The target is aminoglycoside N(6')-acetyltransferase type 1 from Pseudomonadota.

Target sequence: MRALLWPGDHELEIGAHFDGGPATAAVFVVDLGDGRLGGFIEVGARAYAEGCDTSPVAYVEGWWVDEDLRRKGVGAALMRAGEAWARERGFAEIASDALIENAVSLAAHRALGFQEIERIVCFAKAL

Starting nanobody, numbered sequentially along the chain: QVQLQESGGGLVQPGGSLRLSCAASGTIRRLRLMGWYRQAPGKERELVASIFSFDGTYYAESVEGRFTISRDNVKNTLYLQMNSLKPEDTAMYYCRDFITNSWGQGTQVTVSS

Folding the sequences together gives this model.
Amino acid sequence: MRALLWPGDHELEIGAHFDGGPATAAVFVVDLGDGRLGGFIEVGARAYAEGCDTSPVAYVEGWWVDEDLRRKGVGAALMRAGEAWARERGFAEIASDALIENAVSLAAHRALGFQEIERIVCFAKAL
Amino acid sequence: QVQLQESGGGLVQPGGSLRLSCAASGTIRRLRLMGWYRQAPGKERELVASIFSFDGTYYAESVEGRFTISRDNVKNTLYLQMNSLKPEDTAMYYCRDFITNSWGQGTQVTVSS
Repeated sequence: MRALLWPGDHELEIGAHFDGGPATAAVFVVDLGDGRLGGFIEVGARAYAEGCDTSPVAYVEGWWVDEDLRRKGVGAALMRAGEAWARERGFAEIASDALIENAVSLAAHRALGFQEIERIVCFAKAL
Repeated sequence: QVQLQESGGGLVQPGGSLRLSCAASGTIRRLRLMGWYRQAPGKERELVASIFSFDGTYYAESVEGRFTISRDNVKNTLYLQMNSLKPEDTAMYYCRDFITNSWGQGTQVTVSS
């Protein structure tokens, strides 16, 4: 899939990137046309996500936009690509997470229609 | 709070190889969304390679086919194998954790002509 954005003086392209990843996940990248990466979204599946009624659920594992490209619709375009991938694969819901202190990500999620479900503390122990 | 420490830089002849390491510590338990950047004097910091949660990778065109990013989640270490090095690869190299937006202090790579 390929999407074109026209910010400023050069063309932005969003394309699927499949190097080394499993078929059950996808990465979409924004290429700045000069070999630099302007942003990406990684989407996959999880068996469960809080606030979702279906399983498996599509899951945003990463969503990043270069600071120079923020507020130009690049993040939304990346999310639309991830959502389109999820719909094509039959997912009915998409979930995500962000660090509690990441105000920019929290605001971006809300702007794109995500509802905050919970805040959690995670524990892990090596065996 | 994650702390990142790069190592493995040095002086090398053109055509040579180096392997950079980035040791992660602190509250991070697994390396998920990581990258290597570099910055040459007077230039902007640029992404060299990234590795995603499910082991997909992305490389800048200038290094594709020569550099390989990998990680070891038992050791919490990110690697950059750098082969066929060129003088243009001379830079300070930094690792980055995209989830926490954390950076290491950098390791210098110098490829002498």

All structures and binding outcomes here are computed predictions rather than measurements.

The first design applies Arg32→Tyr/Phe54→Leu to the starting nanobody, our current lead. In CDR1, Arg32 forms a salt bridge with target Glu61, close to the like charge of target Arg46. In CDR2, Phe54 rests against target Pro22, Ala25, Glu42 and Glu61. With these mutations, the target is predicted to be bound far more weakly. No reliable complex emerges, possibly because the salt bridge is gone.

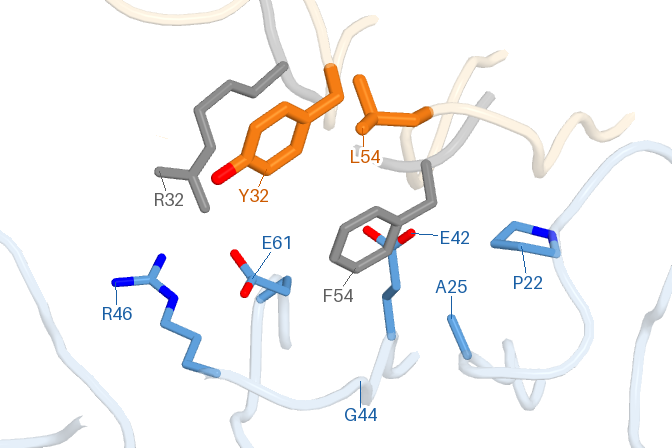
Arg32→Tyr/Phe54→Leu laid onto the lead's pose near target Pro22, Glu42, Arg46 and Glu61, with old side chains gray, new ones orange and target residues blue. Here and below, any dashes link polar atoms that lie close in one sampled model; the description keeps to bonds found in a majority of the models.

Phe54→Ser/Gly56→Leu replaces the same ring, along with a CDR2 glycine that grazes target Asp19, Gly20 and Gly21. The model suggests lower affinity. Ser54 hydrogen-bonds to target Glu42, and Leu56 spreads over a patch including target Phe18 and Val27. Position 54 loses its packing with target Ala25 and Glu61, which may outweigh those gains.

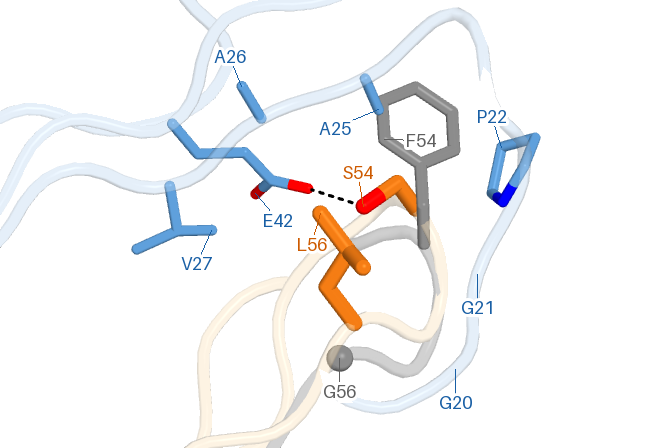
Phe54→Ser/Gly56→Leu near target Pro22, Ala25, Val27 and Glu42.

Ser53→Tyr/Tyr58→Gln changes a CDR2 serine that hydrogen-bonds to target Glu42 and a tyrosine lying against target His17, Val29 and Leu37. This variant is a poorer predicted binder. Tyr53 reaches target Glu61 but loses the side-chain bond to Glu42, while Gln58 bonds to target His17 but leaves Val29. Either loss could be responsible.

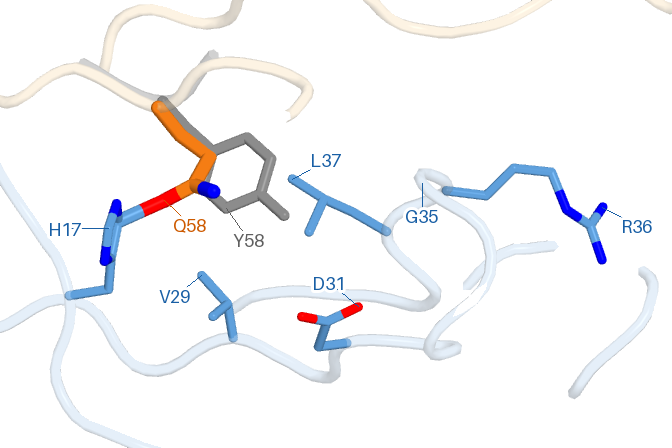
Tyr58→Gln near target His17, Val29 and Leu37.

In Arg29→Tyr/Phe98→Val, the outgoing CDR1 arginine touches target Ala124, and the CDR3 phenylalanine meets target Phe40 and Trp64. The modelled complex shows severely impaired binding. It has no dependable geometry to inspect, but valine may be too short to reach the two aromatic rings.

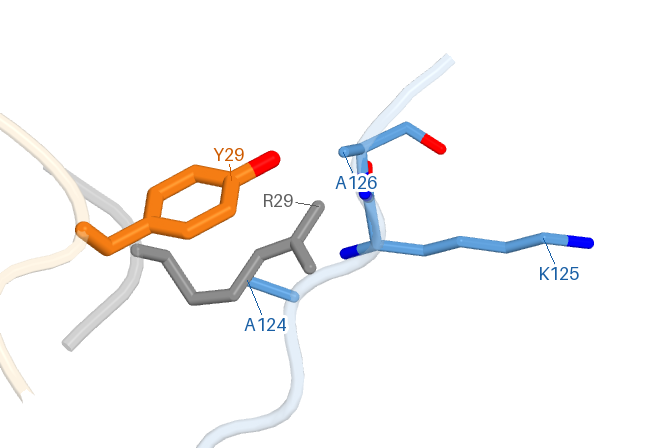
Arg29→Tyr near target Ala124, Lys125 and Ala126.

Arg32→Tyr/Phe52→Met alters the partner of target Glu61 and a CDR2 ring seated on target Val27, Phe40 and Glu42. The target is expected to be held far less well than by the current lead. The model cannot place this binder with confidence, and losing either the charge or the flat ring might explain why.

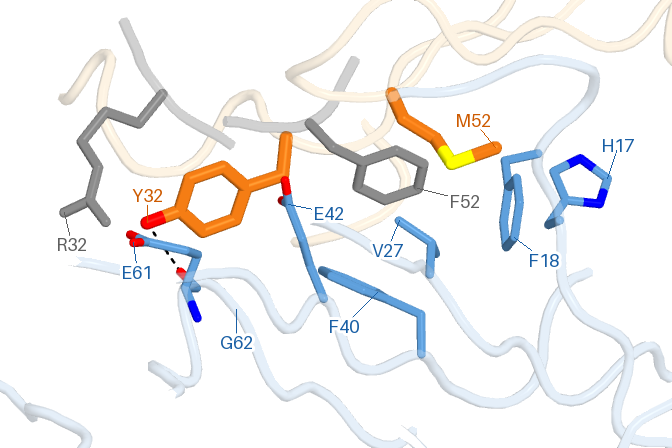
Arg32→Tyr/Phe52→Met near target Val27, Phe40, Glu42 and Glu61.

Phe52→Leu/Tyr58→Gly swaps two CDR2 rings that together cover target His17, Val27, Val29, Leu37 and Phe40. Computed affinity falls sharply. No convincing arrangement is found, plausibly because so much cover is stripped from a largely hydrophobic surface.

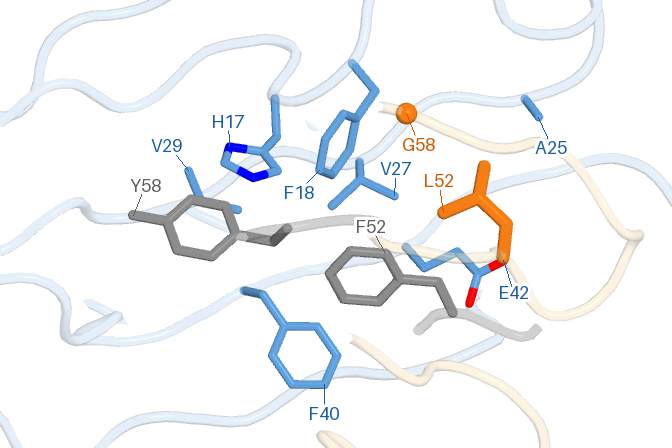
Phe52→Leu/Tyr58→Gly near target His17, Val27, Val29 and Phe40.

Arg29→Phe/Arg32→Leu replaces the CDR1 arginines that contact target Ala124 and Glu61. The variant is predicted to be a much weaker binder, again without a trustworthy complex. Every design lacking Arg32 has fared badly, which suggests its salt bridge matters, though none changes it alone.

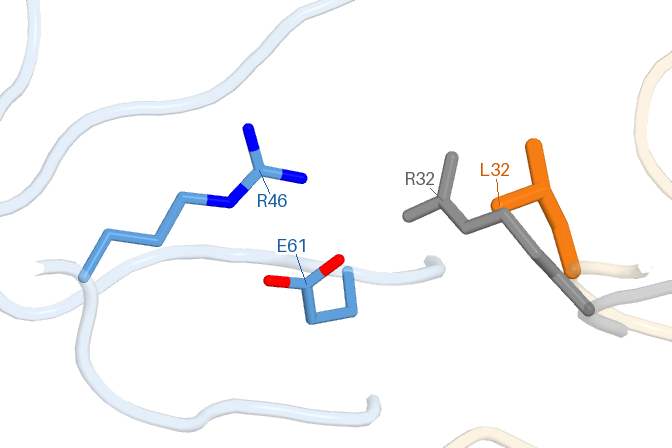
Arg32→Leu laid onto the lead's pose near target Arg46 and Glu61.

Ser53→Met/Phe98→Trp revisits the serine bonded to target Glu42 and the ring against target Phe40 and Trp64. The complex shows reduced binding in the model. Trp98 keeps both aromatic partners, while Met53 touches target Glu61 and holds Glu42 only through its backbone. As with tyrosine at 53, losing the serine's hydrogen bond is a likely cost.

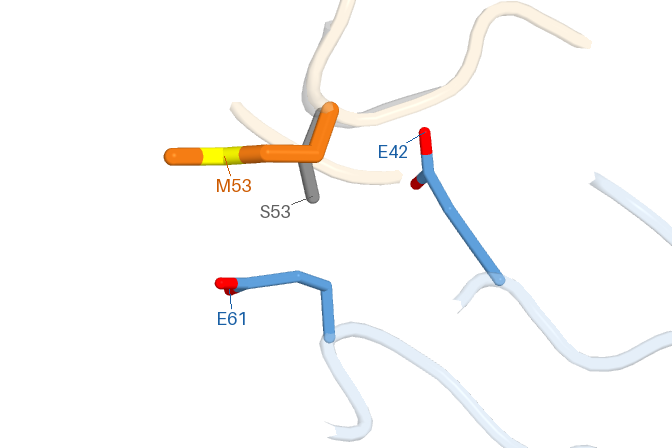
Ser53→Met near target Glu42 and Glu61.

Phe54→Leu/Phe98→Tyr changes the ring beside target Pro22 and Ala25 and the one beside target Phe40 and Trp64. The target is predicted to be bound better, and this design becomes the current lead. Leu54 keeps all its partners except target Ala25, and Tyr98 retains both of its own. Elsewhere, binder Leu33 meets target Gly62, while binder Leu47 and Ser53 gain hydrogen bonds to the backbones of target Gly35 and Glu61, respectively. The interface may settle more snugly, though neither mutation can take sole credit.

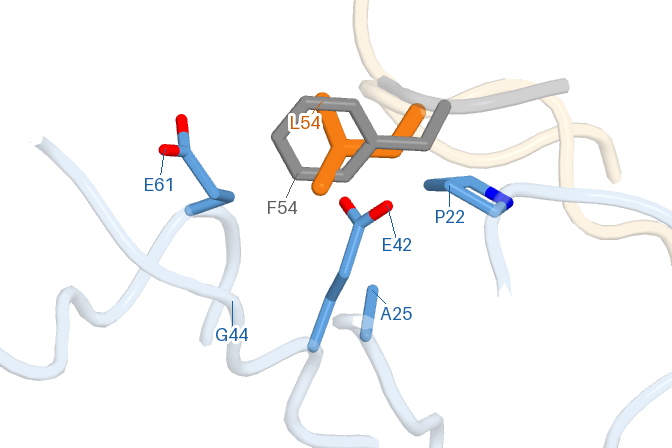
Phe54→Leu near target Pro22, Ala25, Glu42 and Glu61.

Asp55→Tyr/Ile99→Trp takes a CDR2 aspartate that skims target Gly20 and Gly21 and a CDR3 isoleucine that touches target Leu99. The model puts affinity far below the current lead's. Tyr55 makes little contact, Trp99 adds target Ala98, and binder Ser53 loses its bond to the backbone of target Glu61. The extra bulk may disturb the fit.

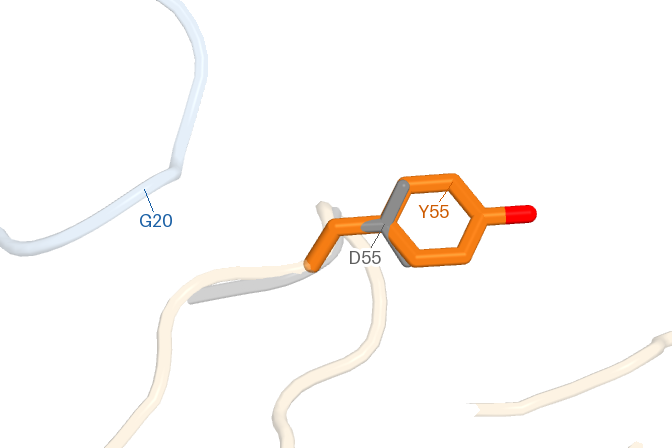
Asp55→Tyr near target Gly20.

Ser50→Tyr/Thr57→Lys involves a CDR2 serine just within reach of target Leu37 and a threonine whose backbone bonds to target His17 and Asp19. This variant is a far poorer binder in the prediction. Tyr50 presses against target Leu37 and Phe40, and Lys57 preserves the backbone bonds. Binder Arg96 loses contact with target Trp64, but the contacts do not fully explain so large a drop.

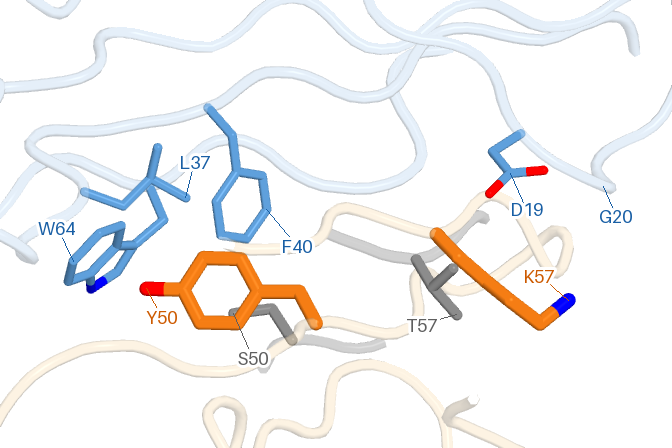
Ser50→Tyr/Thr57→Lys near target Asp19, Leu37, Phe40 and Trp64.

Leu54→Pro changes a single residue, which sits against target Pro22, Glu42 and Glu61 and bonds to Glu42 through its backbone. Modelled binding is greatly impaired, with no reliable placement. Proline has no backbone NH to donate, so it probably breaks that bond and may also distort the loop.

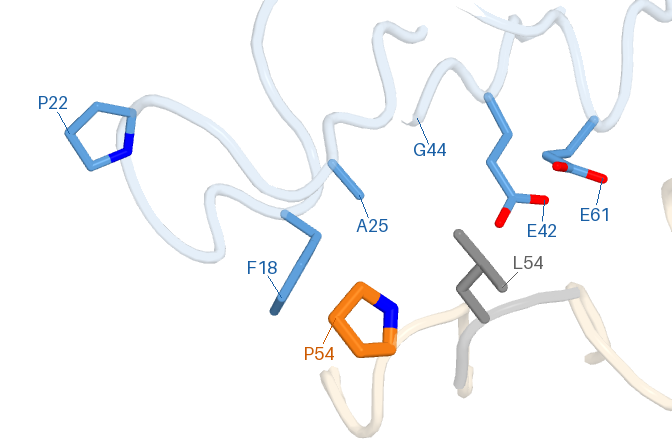
Leu54→Pro near target Pro22, Glu42 and Glu61.

Phe52→Tyr/Tyr59→Trp alters the ring on target Val27 and Phe40, plus a CDR2 tyrosine with no lasting target contact. The target is expected to be bound far less tightly, and the geometry is uncertain. A hydroxyl may be unwelcome on that hydrophobic patch. Methionine and leucine at 52 also fared badly, although always alongside another mutation.

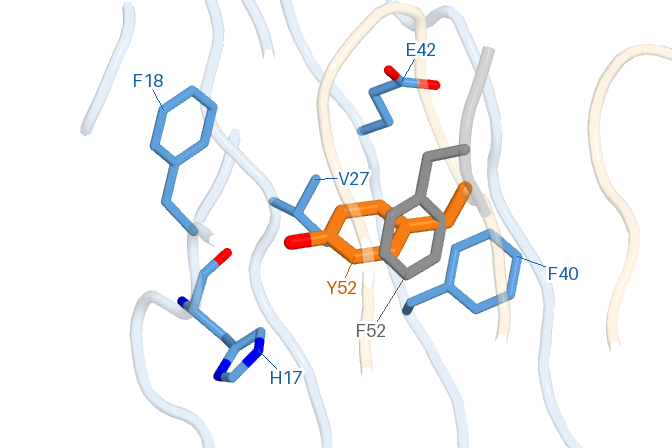
Phe52→Tyr laid onto the lead's pose near target Val27, Phe40 and Glu42.

Leu33→Phe replaces a CDR1 leucine in contact with target Phe40 and Gly62. The model suggests higher affinity, making this the current lead. Phe33 keeps both partners and adds target Glu42 and Glu61, so the broader ring probably fills the space better. Binder Tyr58 also reaches target Asp31, while binder Ile99 leaves target Leu99 and binder Ser53 loses its bond to target Glu61.

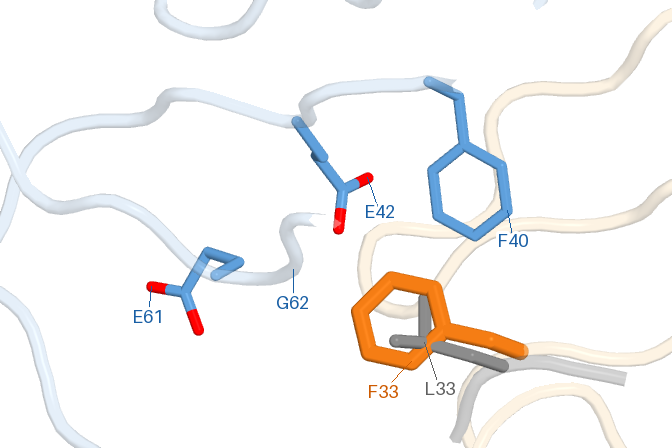
Leu33→Phe near target Phe40, Glu42, Glu61 and Gly62.

Asp55→Gly/Gly56→Thr changes two CDR2 neighbours that only brush the target loop around Gly20 and Gly21. The variant is an improved predicted binder and takes over as the current lead. Thr56 nestles against target His17, Phe18 and Val27, and binder Arg96 gains a salt bridge with target Asp66. Gly55 still makes little contact, but may help by easing the turn or removing a negative charge near target Glu42.

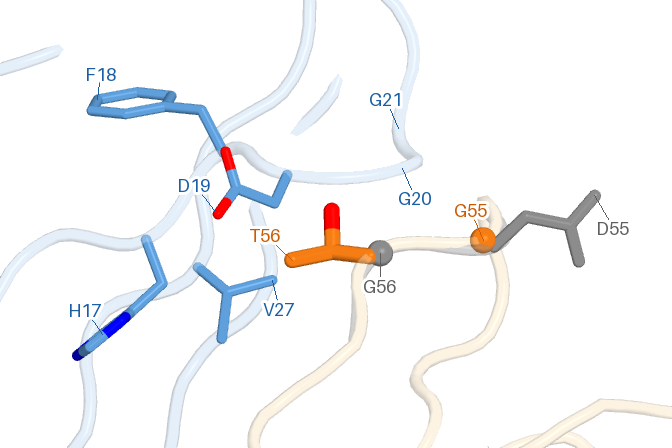
Asp55→Gly/Gly56→Thr near target His17, Phe18, Gly20 and Val27.

Gly55→Pro/Arg96→Asn swaps that lightly engaged glycine and the CDR3 arginine that contacts target Trp64 and Asp66. The computed complex shows far weaker binding. Pro55 gains a backbone hydrogen bond with target Gly21, but Asn96 has no stable partner. Losing the arginine's packing and salt bridge is a likely cause, and a stiffer turn may contribute.

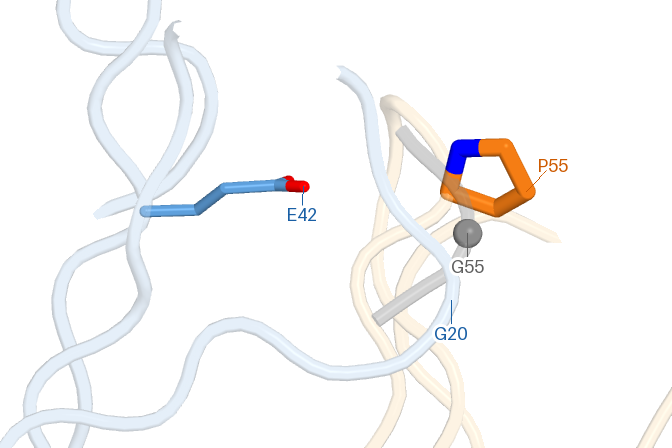
Gly55→Pro near target Gly20 and Glu42.

The best design overall carries Leu33→Phe/Phe54→Leu/Asp55→Gly/Gly56→Thr/Phe98→Tyr. It is predicted to bind far better than the starting nanobody, with a confidently modelled interface.

Final sequence: QVQLQESGGGLVQPGGSLRLSCAASGTIRRLRFMGWYRQAPGKERELVASIFSLGTTYYAESVEGRFTISRDNVKNTLYLQMNSLKPEDTAMYYCRDYITNSWGQGTQVTVSS

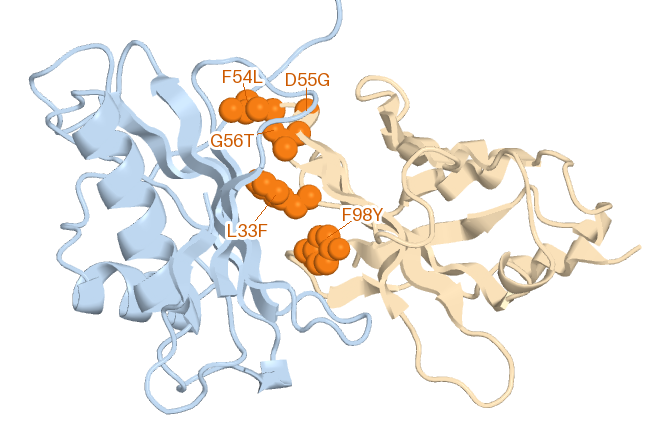
The final complex, with the target pale blue, the binder pale orange and side chains that differ from the start as orange spheres.

Against this target, the predictions favor aromatic rings around target Phe40: phenylalanine at binder positions 33 and 52, and tyrosine at 98, which also meets target Trp64. Binder Tyr58 extends the cover to target His17 and Val29. In the CDR2 turn, they favor a small hydrogen-bonding serine at 53 and a hydrophobic leucine at 54, both holding target Glu42, followed by glycine and threonine at 55 and 56. Arginines at binder positions 32 and 96 complement target Glu61 and Asp66.

The predictions argue against removing those arginines, shrinking the central rings, putting proline at 54, or adding bulk at 50, 53, 55 or 99. Only Leu33→Phe and Leu54→Pro were tried alone, so the other preferences are inferred from paired mutations.